A tryptophan stands out at this site on an NAD(P)H-dependent oxidoreductase, sharing a helix with isoleucine, leucine and methionine side chains near two glycine-containing loops.

Target sequence: MNKPKKNKKPKSAKAKKTFAPGKQANSKKSKKLVVFYSRTGITRKVANAIAQELQAELEELVDKKSRKGIMGWLSGGRDAMKKILTELEPLEKDLSEYEIIVIGTPIWAGNMAPAARTFLSQNRGKLKKVAFFHTRGGSGLEKVEKELWQALSATAASATVAAKSLALLRREVVKDLHADKVKEFAKQLIG

Starting minibinder, 65 residues: MPGETPREKKLREYDAALAVIEEEKKGKSPEEIAGLDSFAEMFQEPRNKVANPTPAQLMAELRAR

Here is the predicted structure of the unmutated complex.
């Protein structure tokens, strides 16, 4: 005759399983964050487009080392090629609040920018589902995907890949030819 | 440089950066050289625009002196 105290609340908890599908569906939308580094705004333009398609929040990585000017760009490329990390301003967003994190970087000398590499290195084990987008100046850089995958494996091995990377040329973005690719990329992440 | 326009300064800086990238190729593997070539393309494209201004851009530059 002993009814667990669950019964007095469990039918209410089943009625609390009235966490009505509509309410639960509304509150269960995956939170998504677009984390990116951009020197000249090209990568930022893509990040903004992706965030709009995903209804995602944005976090721009701020590299404390100046990459301004032509010589700053040159120095940044050398650091990227040598996989030298940098110092970032603290993040404003708490990564644990997001199920999917989209990571954006320009490609310098065949490698991600130091800010993006540093973000991956500093947040090992905090990334759940990850996707990449990147912007590059040259064509035919199939090895860029290999380098990104190796960097992900080395620094965020517990993360799962949420989508095929979005690879864009700088000139595609400057000419506003990237919208369809952004939409196709976003479709892999919605849901 | 005295008498150098902003465009001429940018051109000099692009050429210097490209020279540094070329020097960096010494002793590098083919894969590293391909990455450096791709990086050089990112400087070469805007360098060419700076080196080849439109007539309107040249006129604006002359008027700014």
């Amino acid at each position: 005759m002993n009814k667990p105290k669950k019964n007095k609340k469990p039918k209410s908890a089943k009625a609390k399983k009235t966490f009505a599908p509509g309410k639960q569906a509304n509150s269960k939308k995956s939170k998504k964050l677009v984390v990116f580094y951009s020197r000249t705004g090209i990568t930022r333009k893509v990040a903004n487009a992706i965030a709009q398609e995903l209804q995602a929040e944005l976090e721009e990585l701020v590299d404390k080392k100046s990459r301004k000017g032509i010589m700053g760009w040159l120095s940044g490329g050398r650091d990227a090629m040598k996989k030298i990390l940098t110092e970032l301003e603290p993040l404003e967003k708490d990564l644990s609040e997001y199920e999917i994190i989209v990571i954006g970087t320009p490609i310098w000398a065949g490698n991600m920018a130091p800010a993006a590499r540093t973000f991956l290195s500093q947040n090992r084990g905090k990334l759940k589902k990850v996707a990449f987008f990147h912007t590059r100046g040259g064509s035919g850089l199939e090895k860029v995907e290999k380098e990104l995958w190796q960097a992900l494996s080395a620094t965020a091995a517990s993360a799962t890949v949420a989508a095929k990377s979005l690879a864009l040329l700088r000139r595609e973005v400057v000419k506003d030819l990237h919208a369809d690719k952004v939409k196709e990329f976003a479709k892999q992440l919605i849901g | 440089m005295p008498g150098e326009t902003p465009r001429e300064k940018k051109l000099r800086e692009y050429d210097a950066a490209l020279a540094v990238i070329e020097e960096e190729k010494k002793g590098k593997s083919p894969e590293e050289i391909a990455g450096l070539d791709s990086f050089a393309e990112m400087f070469q494209e805007p360098r060419n625009k700076v080196a080849n201004p439109t007539p309107a851009q040249l006129m604006a530059e002359l008027r700014a002196r």

Every structure and outcome here is computed, and none comes from measurement. The binder meets the target through helices 1 and 2. Each mutant is made from, and compared with, the parent sequence, meaning the best binder design so far.

## Mutant 1

In E24->V + F39->P, the original helix 1 glutamate touches target M81, and the helix 2 phenylalanine nestles among target W73, L74, G77, W108 and A109. Assessed for binding, the mutant is predicted to be far weaker than the parent sequence. No reliable pose emerges. Proline may both vacate the pocket and disturb helix 2.

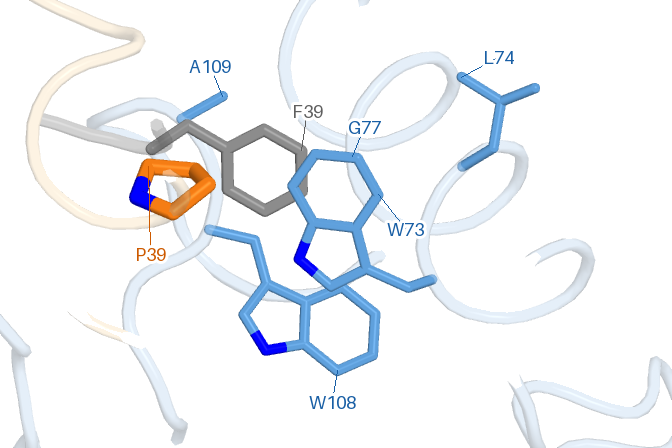
F39->P, with the old side chain gray, the new one orange, and target W73, L74, G77, W108 and A109 blue. Dashes in these pictures mark polar contacts in a single prediction; the description keeps to bonds found in a majority of the models.

## Mutant 2

E13->F + E24->Q replaces helix 1 glutamates that rest on target I70 and M81, respectively. All told, modelled binding is much weaker. The binder's placement is uncertain, so contacts cannot explain the loss.

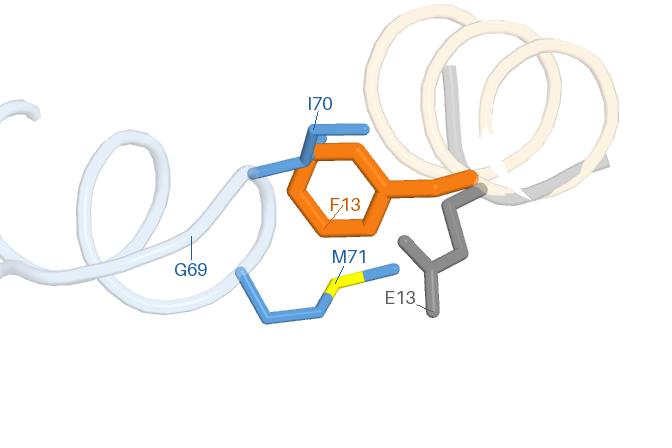
E13->F laid onto the parent pose, near target I70 and M71.

## Mutant 3

E13->W + F39->L changes a neighbour of target I70 and the ring lying against target W73 and W108. For this binder, the pair is predicted to hinder binding severely. No trustworthy complex forms. Tryptophan may be too bulky, or leucine a poor substitute for the ring.

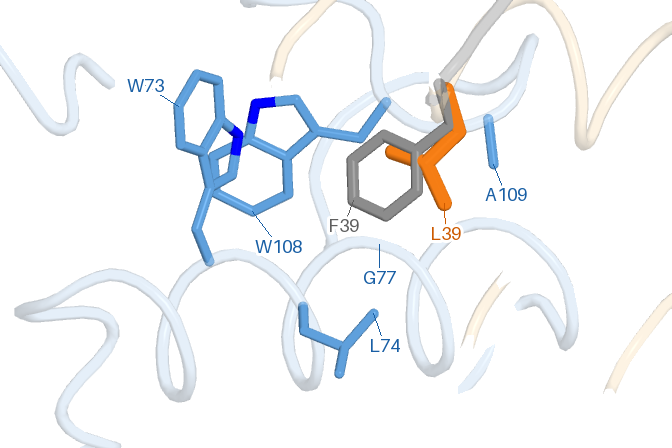
F39->L laid onto the parent pose, among target W73, L74 and W108.

## Mutant 4

Before E13->V + E45->Y, binder E13 leans on target I70, and E45 in helix 2 grazes target R170. The model expects binding to fall. Valine keeps the I70 contact, while tyrosine finds no lasting partner. These small differences leave the cause unclear.

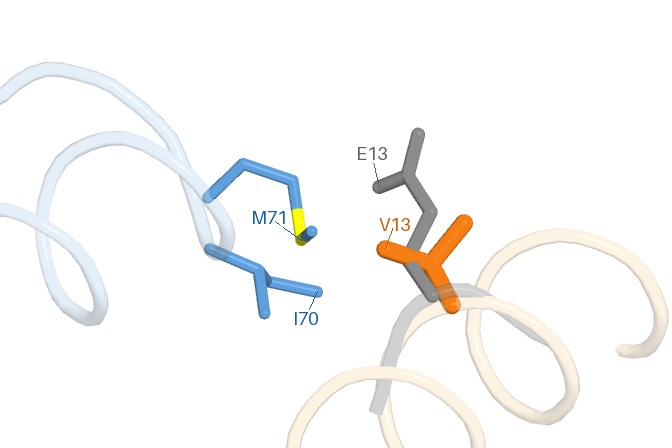
E13->V beside target I70 and M71.

## Mutant 5

E13->W + E45->H alters the same glutamates, next to target I70 and R170. The binder may well bind far less avidly, according to the prediction, and it has no settled pose. Every mutant with an aromatic at binder position 13 shares this fate, suggesting crowding, though each carries a second mutation.

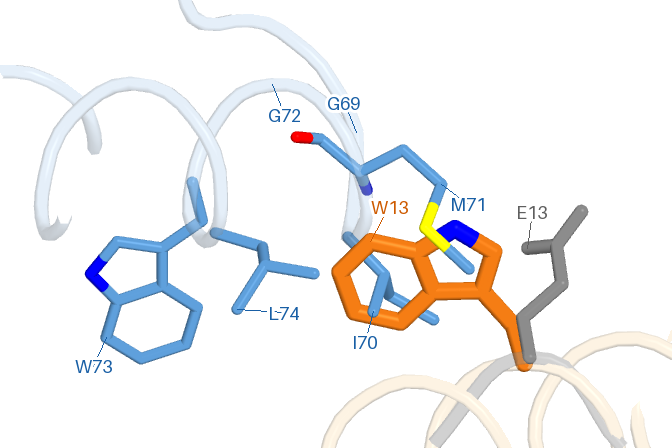
E13->W laid onto the parent pose, near target I70, M71 and W73.

## Mutant 6

F39->K + F43->I replaces two helix 2 rings that both touch target W73 and L74. In the computed assessment, this mutant binds far less strongly than the parent sequence. It cannot be placed reliably, plausibly because a charge enters a hydrophobic pocket while aromatic packing disappears.

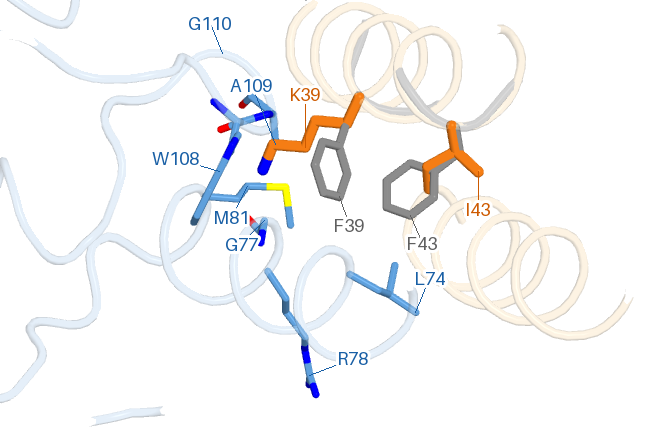
F39->K + F43->I laid onto the parent pose, with target L74, G77, M81 and W108.

## Mutant 7

In E24->D + S38->D, the old glutamate contacts target M81, and the helix 2 serine skims target G138. All told, predicted binding is stronger, and both mutations enter the parent sequence.

Binder D24 keeps M81 and adds a salt bridge to target R78, while binder D38 brushes target G137, G138 and S139. Binder V20 gains target R78, and binder M42 trades target G137 for R170. The shorter acid may suit the arginine's position, although neither mutation is tested alone.

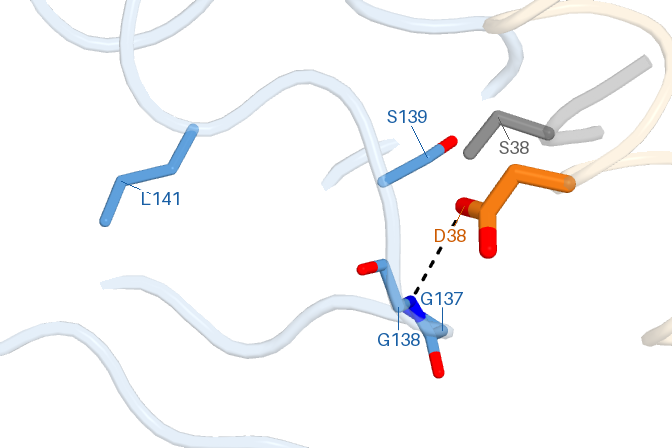
S38->D beside target G137, G138, S139 and L141.

## Mutant 8

A16->Y + F39->M changes a helix 1 alanine that just reaches target M71, and the pocket phenylalanine. For this binder, the pair hinders computed binding. Tyrosine lies against target M71 and L74. Methionine keeps target L74, G77 and A109 but misses both tryptophans, and binder M42 loses target R170. The missing aromatic packing probably outweighs the added contacts.

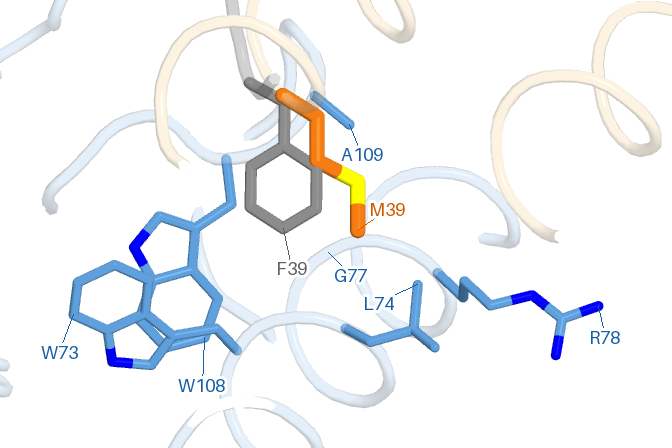
F39->M among target W73, L74, W108 and A109.

## Mutant 9

Y14->F + A17->E alters helix 1 residues sitting on target I70 and L74, respectively. The model expects binding to fall sharply and offers no dependable pose. A carboxylate against leucine is a likely cause, though the lost hydroxyl may matter too.

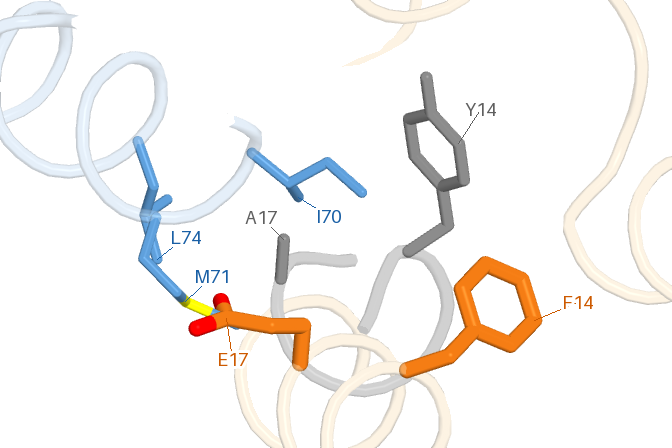
Y14->F + A17->E laid onto the parent pose, near target I70, M71 and L74.

## Mutant 10

Before I21->A + L36->P, the helix 1 isoleucine covers target L74 and the helix 2 leucine covers target M81. With this pair, the binder is expected to bind far less avidly. Its position is unresolved. Both mutations trim hydrophobic surface, and proline may also distort the helix.

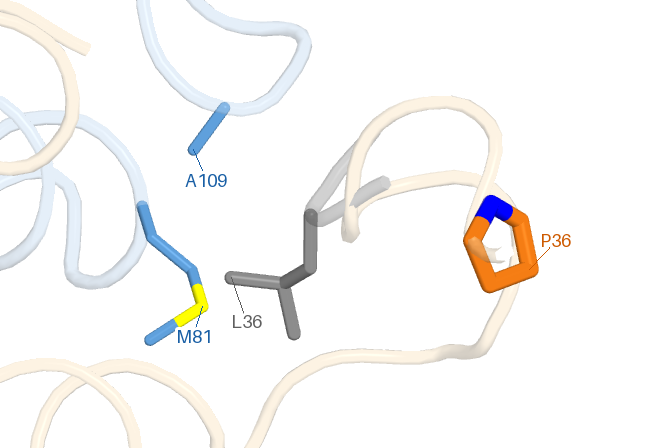
L36->P laid onto the parent pose, near target M81 and A109.

## Mutant 11

A17->I + D24->T replaces the alanine on target L74 and the aspartate paired with target R78. Assessed against the parent sequence, modelled binding is far weaker.

The pose shifts: isoleucine meets target I70 and W73, and threonine holds nothing steadily. Binder Y14, V20 and I21 lose target I70, R78 and L74, respectively, although binder E41 gains a salt bridge to target R171 and binder M42 reaches target W108. Added bulk may displace helix 1 just as its charge anchor disappears.

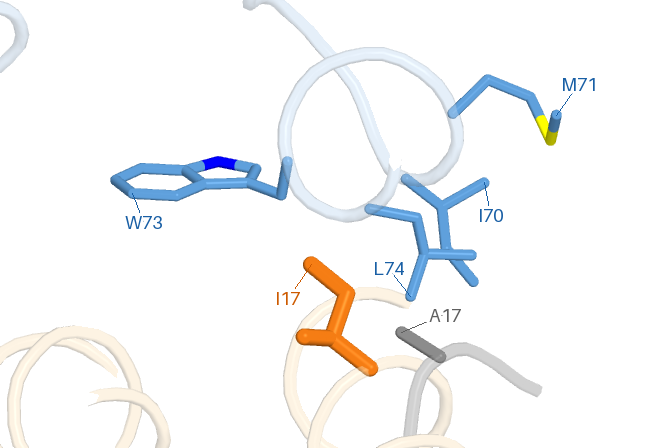
A17->I with target I70, M71, W73 and L74.

## Mutant 12

Y14->D + D38->F changes the tyrosine on target I70 and the aspartate bordering the target's G137 loop. All told, the mutant is predicted to bind much more weakly, with no credible pose. An acid probably suits isoleucine poorly, and a phenyl ring may crowd the loop.

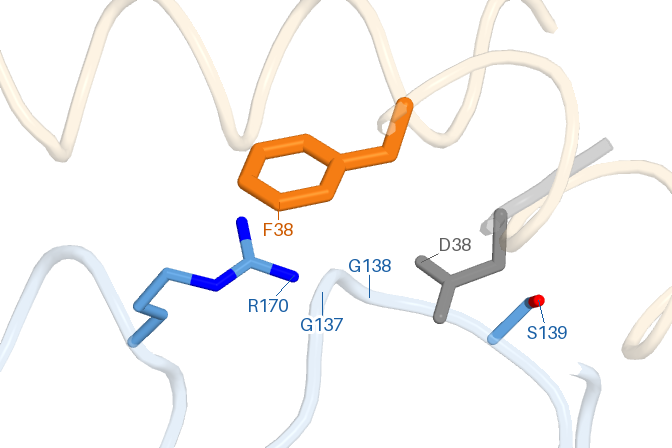
D38->F laid onto the parent pose, near target G137, G138, S139 and R170.

## Mutant 13

E31->Y + M42->Q lies in helix 2, where the glutamate grazes target K143 and the methionine contacts target W73 and R170. For this binder, the pair helps predicted binding, and both mutations join the parent sequence.

Tyrosine packs against target V144, E147 and L148 and hydrogen-bonds to the target backbone at G110. Glutamine keeps methionine's partners, adds target R136 and G137, and hydrogen-bonds to the backbone of target I107. Binder D38 gains target L141, and binder E41 forms a salt bridge with target R171. Both new side chains combine packing with a polar tip, which may explain their joint benefit.

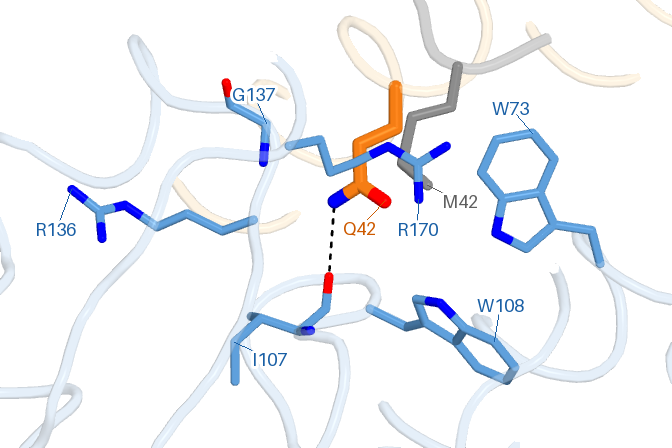
M42->Q among target W73, I107, R136, G137 and R170.

## Mutant 14

Y31->E + A40->G removes the tyrosine spanning target G110 and V144, and a helix 2 alanine with no stable target contact. The model expects binding to fall. Glutamate touches target K143 and pairs with target K146, but binder D38 loses target L141 and a backbone hydrogen bond to target G137, and binder E41 loses its salt bridge. The ring may steady this region, though glycine could also loosen the helix.

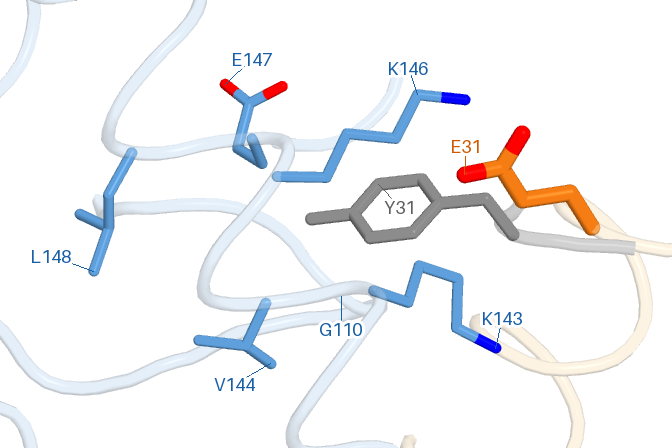
Y31->E with target G110, K143, V144 and K146.

## Mutant 15

K9->R + V20->I changes a helix 1 lysine without a regular partner and a valine on target L74 and R78. With these mutations, the modelled binder may well bind much as before, and neither is kept. Arginine stays unengaged and isoleucine keeps valine's contacts, suggesting room for a slightly larger side chain.

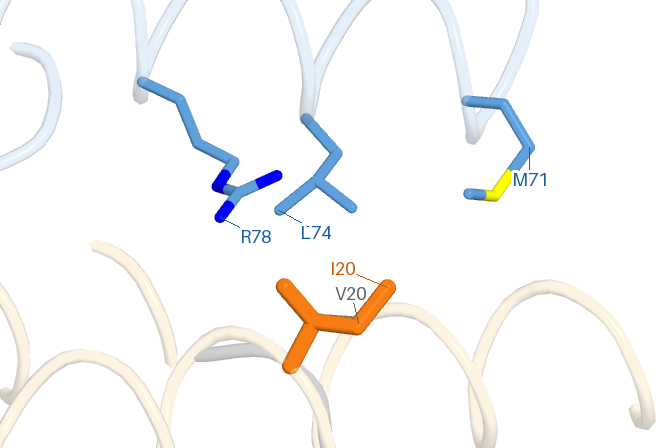
V20->I beside target M71, L74 and R78.

## Mutant 16

A17->V + A34->D replaces alanines touching target L74 from helix 1 and target V144 from helix 2. On assessment, predicted binding is far weaker than for the parent sequence. Valine contacts target I70, M71 and L74, while aspartate has no lasting partner. Binder K10 loses target I70, binder Y31 loses target V144, and binder D38 loses its bond to target G137. Crowding at position 17, charge beside a hydrophobic residue, or both could be responsible.

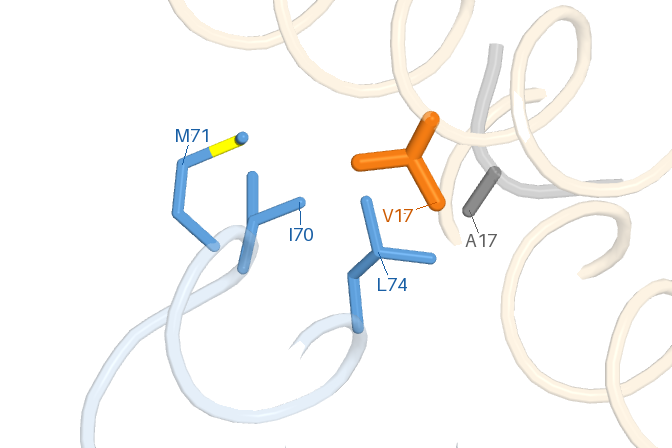
A17->V against target I70, M71 and L74.

## What the target favors

The best design is mutant 13, carrying E24->D + E31->Y + S38->D + M42->Q. It is predicted to bind far better than the start, with a confidently modelled interface.

Final sequence: MPGETPREKKLREYDAALAVIEEDKKGKSPYEIAGLDDFAEQFQEPRNKVANPTPAQLMAELRAR

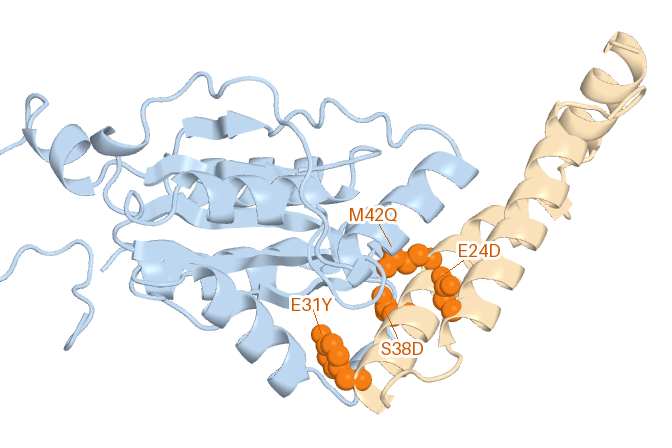
The final complex, with the target pale blue, the binder pale orange, and side chains that differ from the start as orange spheres.

Because mutations come in pairs, preferences at single positions are inferences. The predictions favor a hydrophobic core: binder F39 against target W73 and W108, with binder Y14, I21, L36 and F43 covering the target's I70, L74 and M81 stripe. Alanine suits binder positions 17 and 34, and valine or isoleucine suits position 20.

Around that core, they favor binder D24 and E41 opposite target R78 and R171, and binder Y31, D38 and Q42 hydrogen-bonding to target backbone. They disfavor proline in helix 2, non-aromatic residues at binder position 39, large rings at 13 or 38, added bulk at 17, and acids at 14, 17 or 34, where the target presents hydrophobic side chains.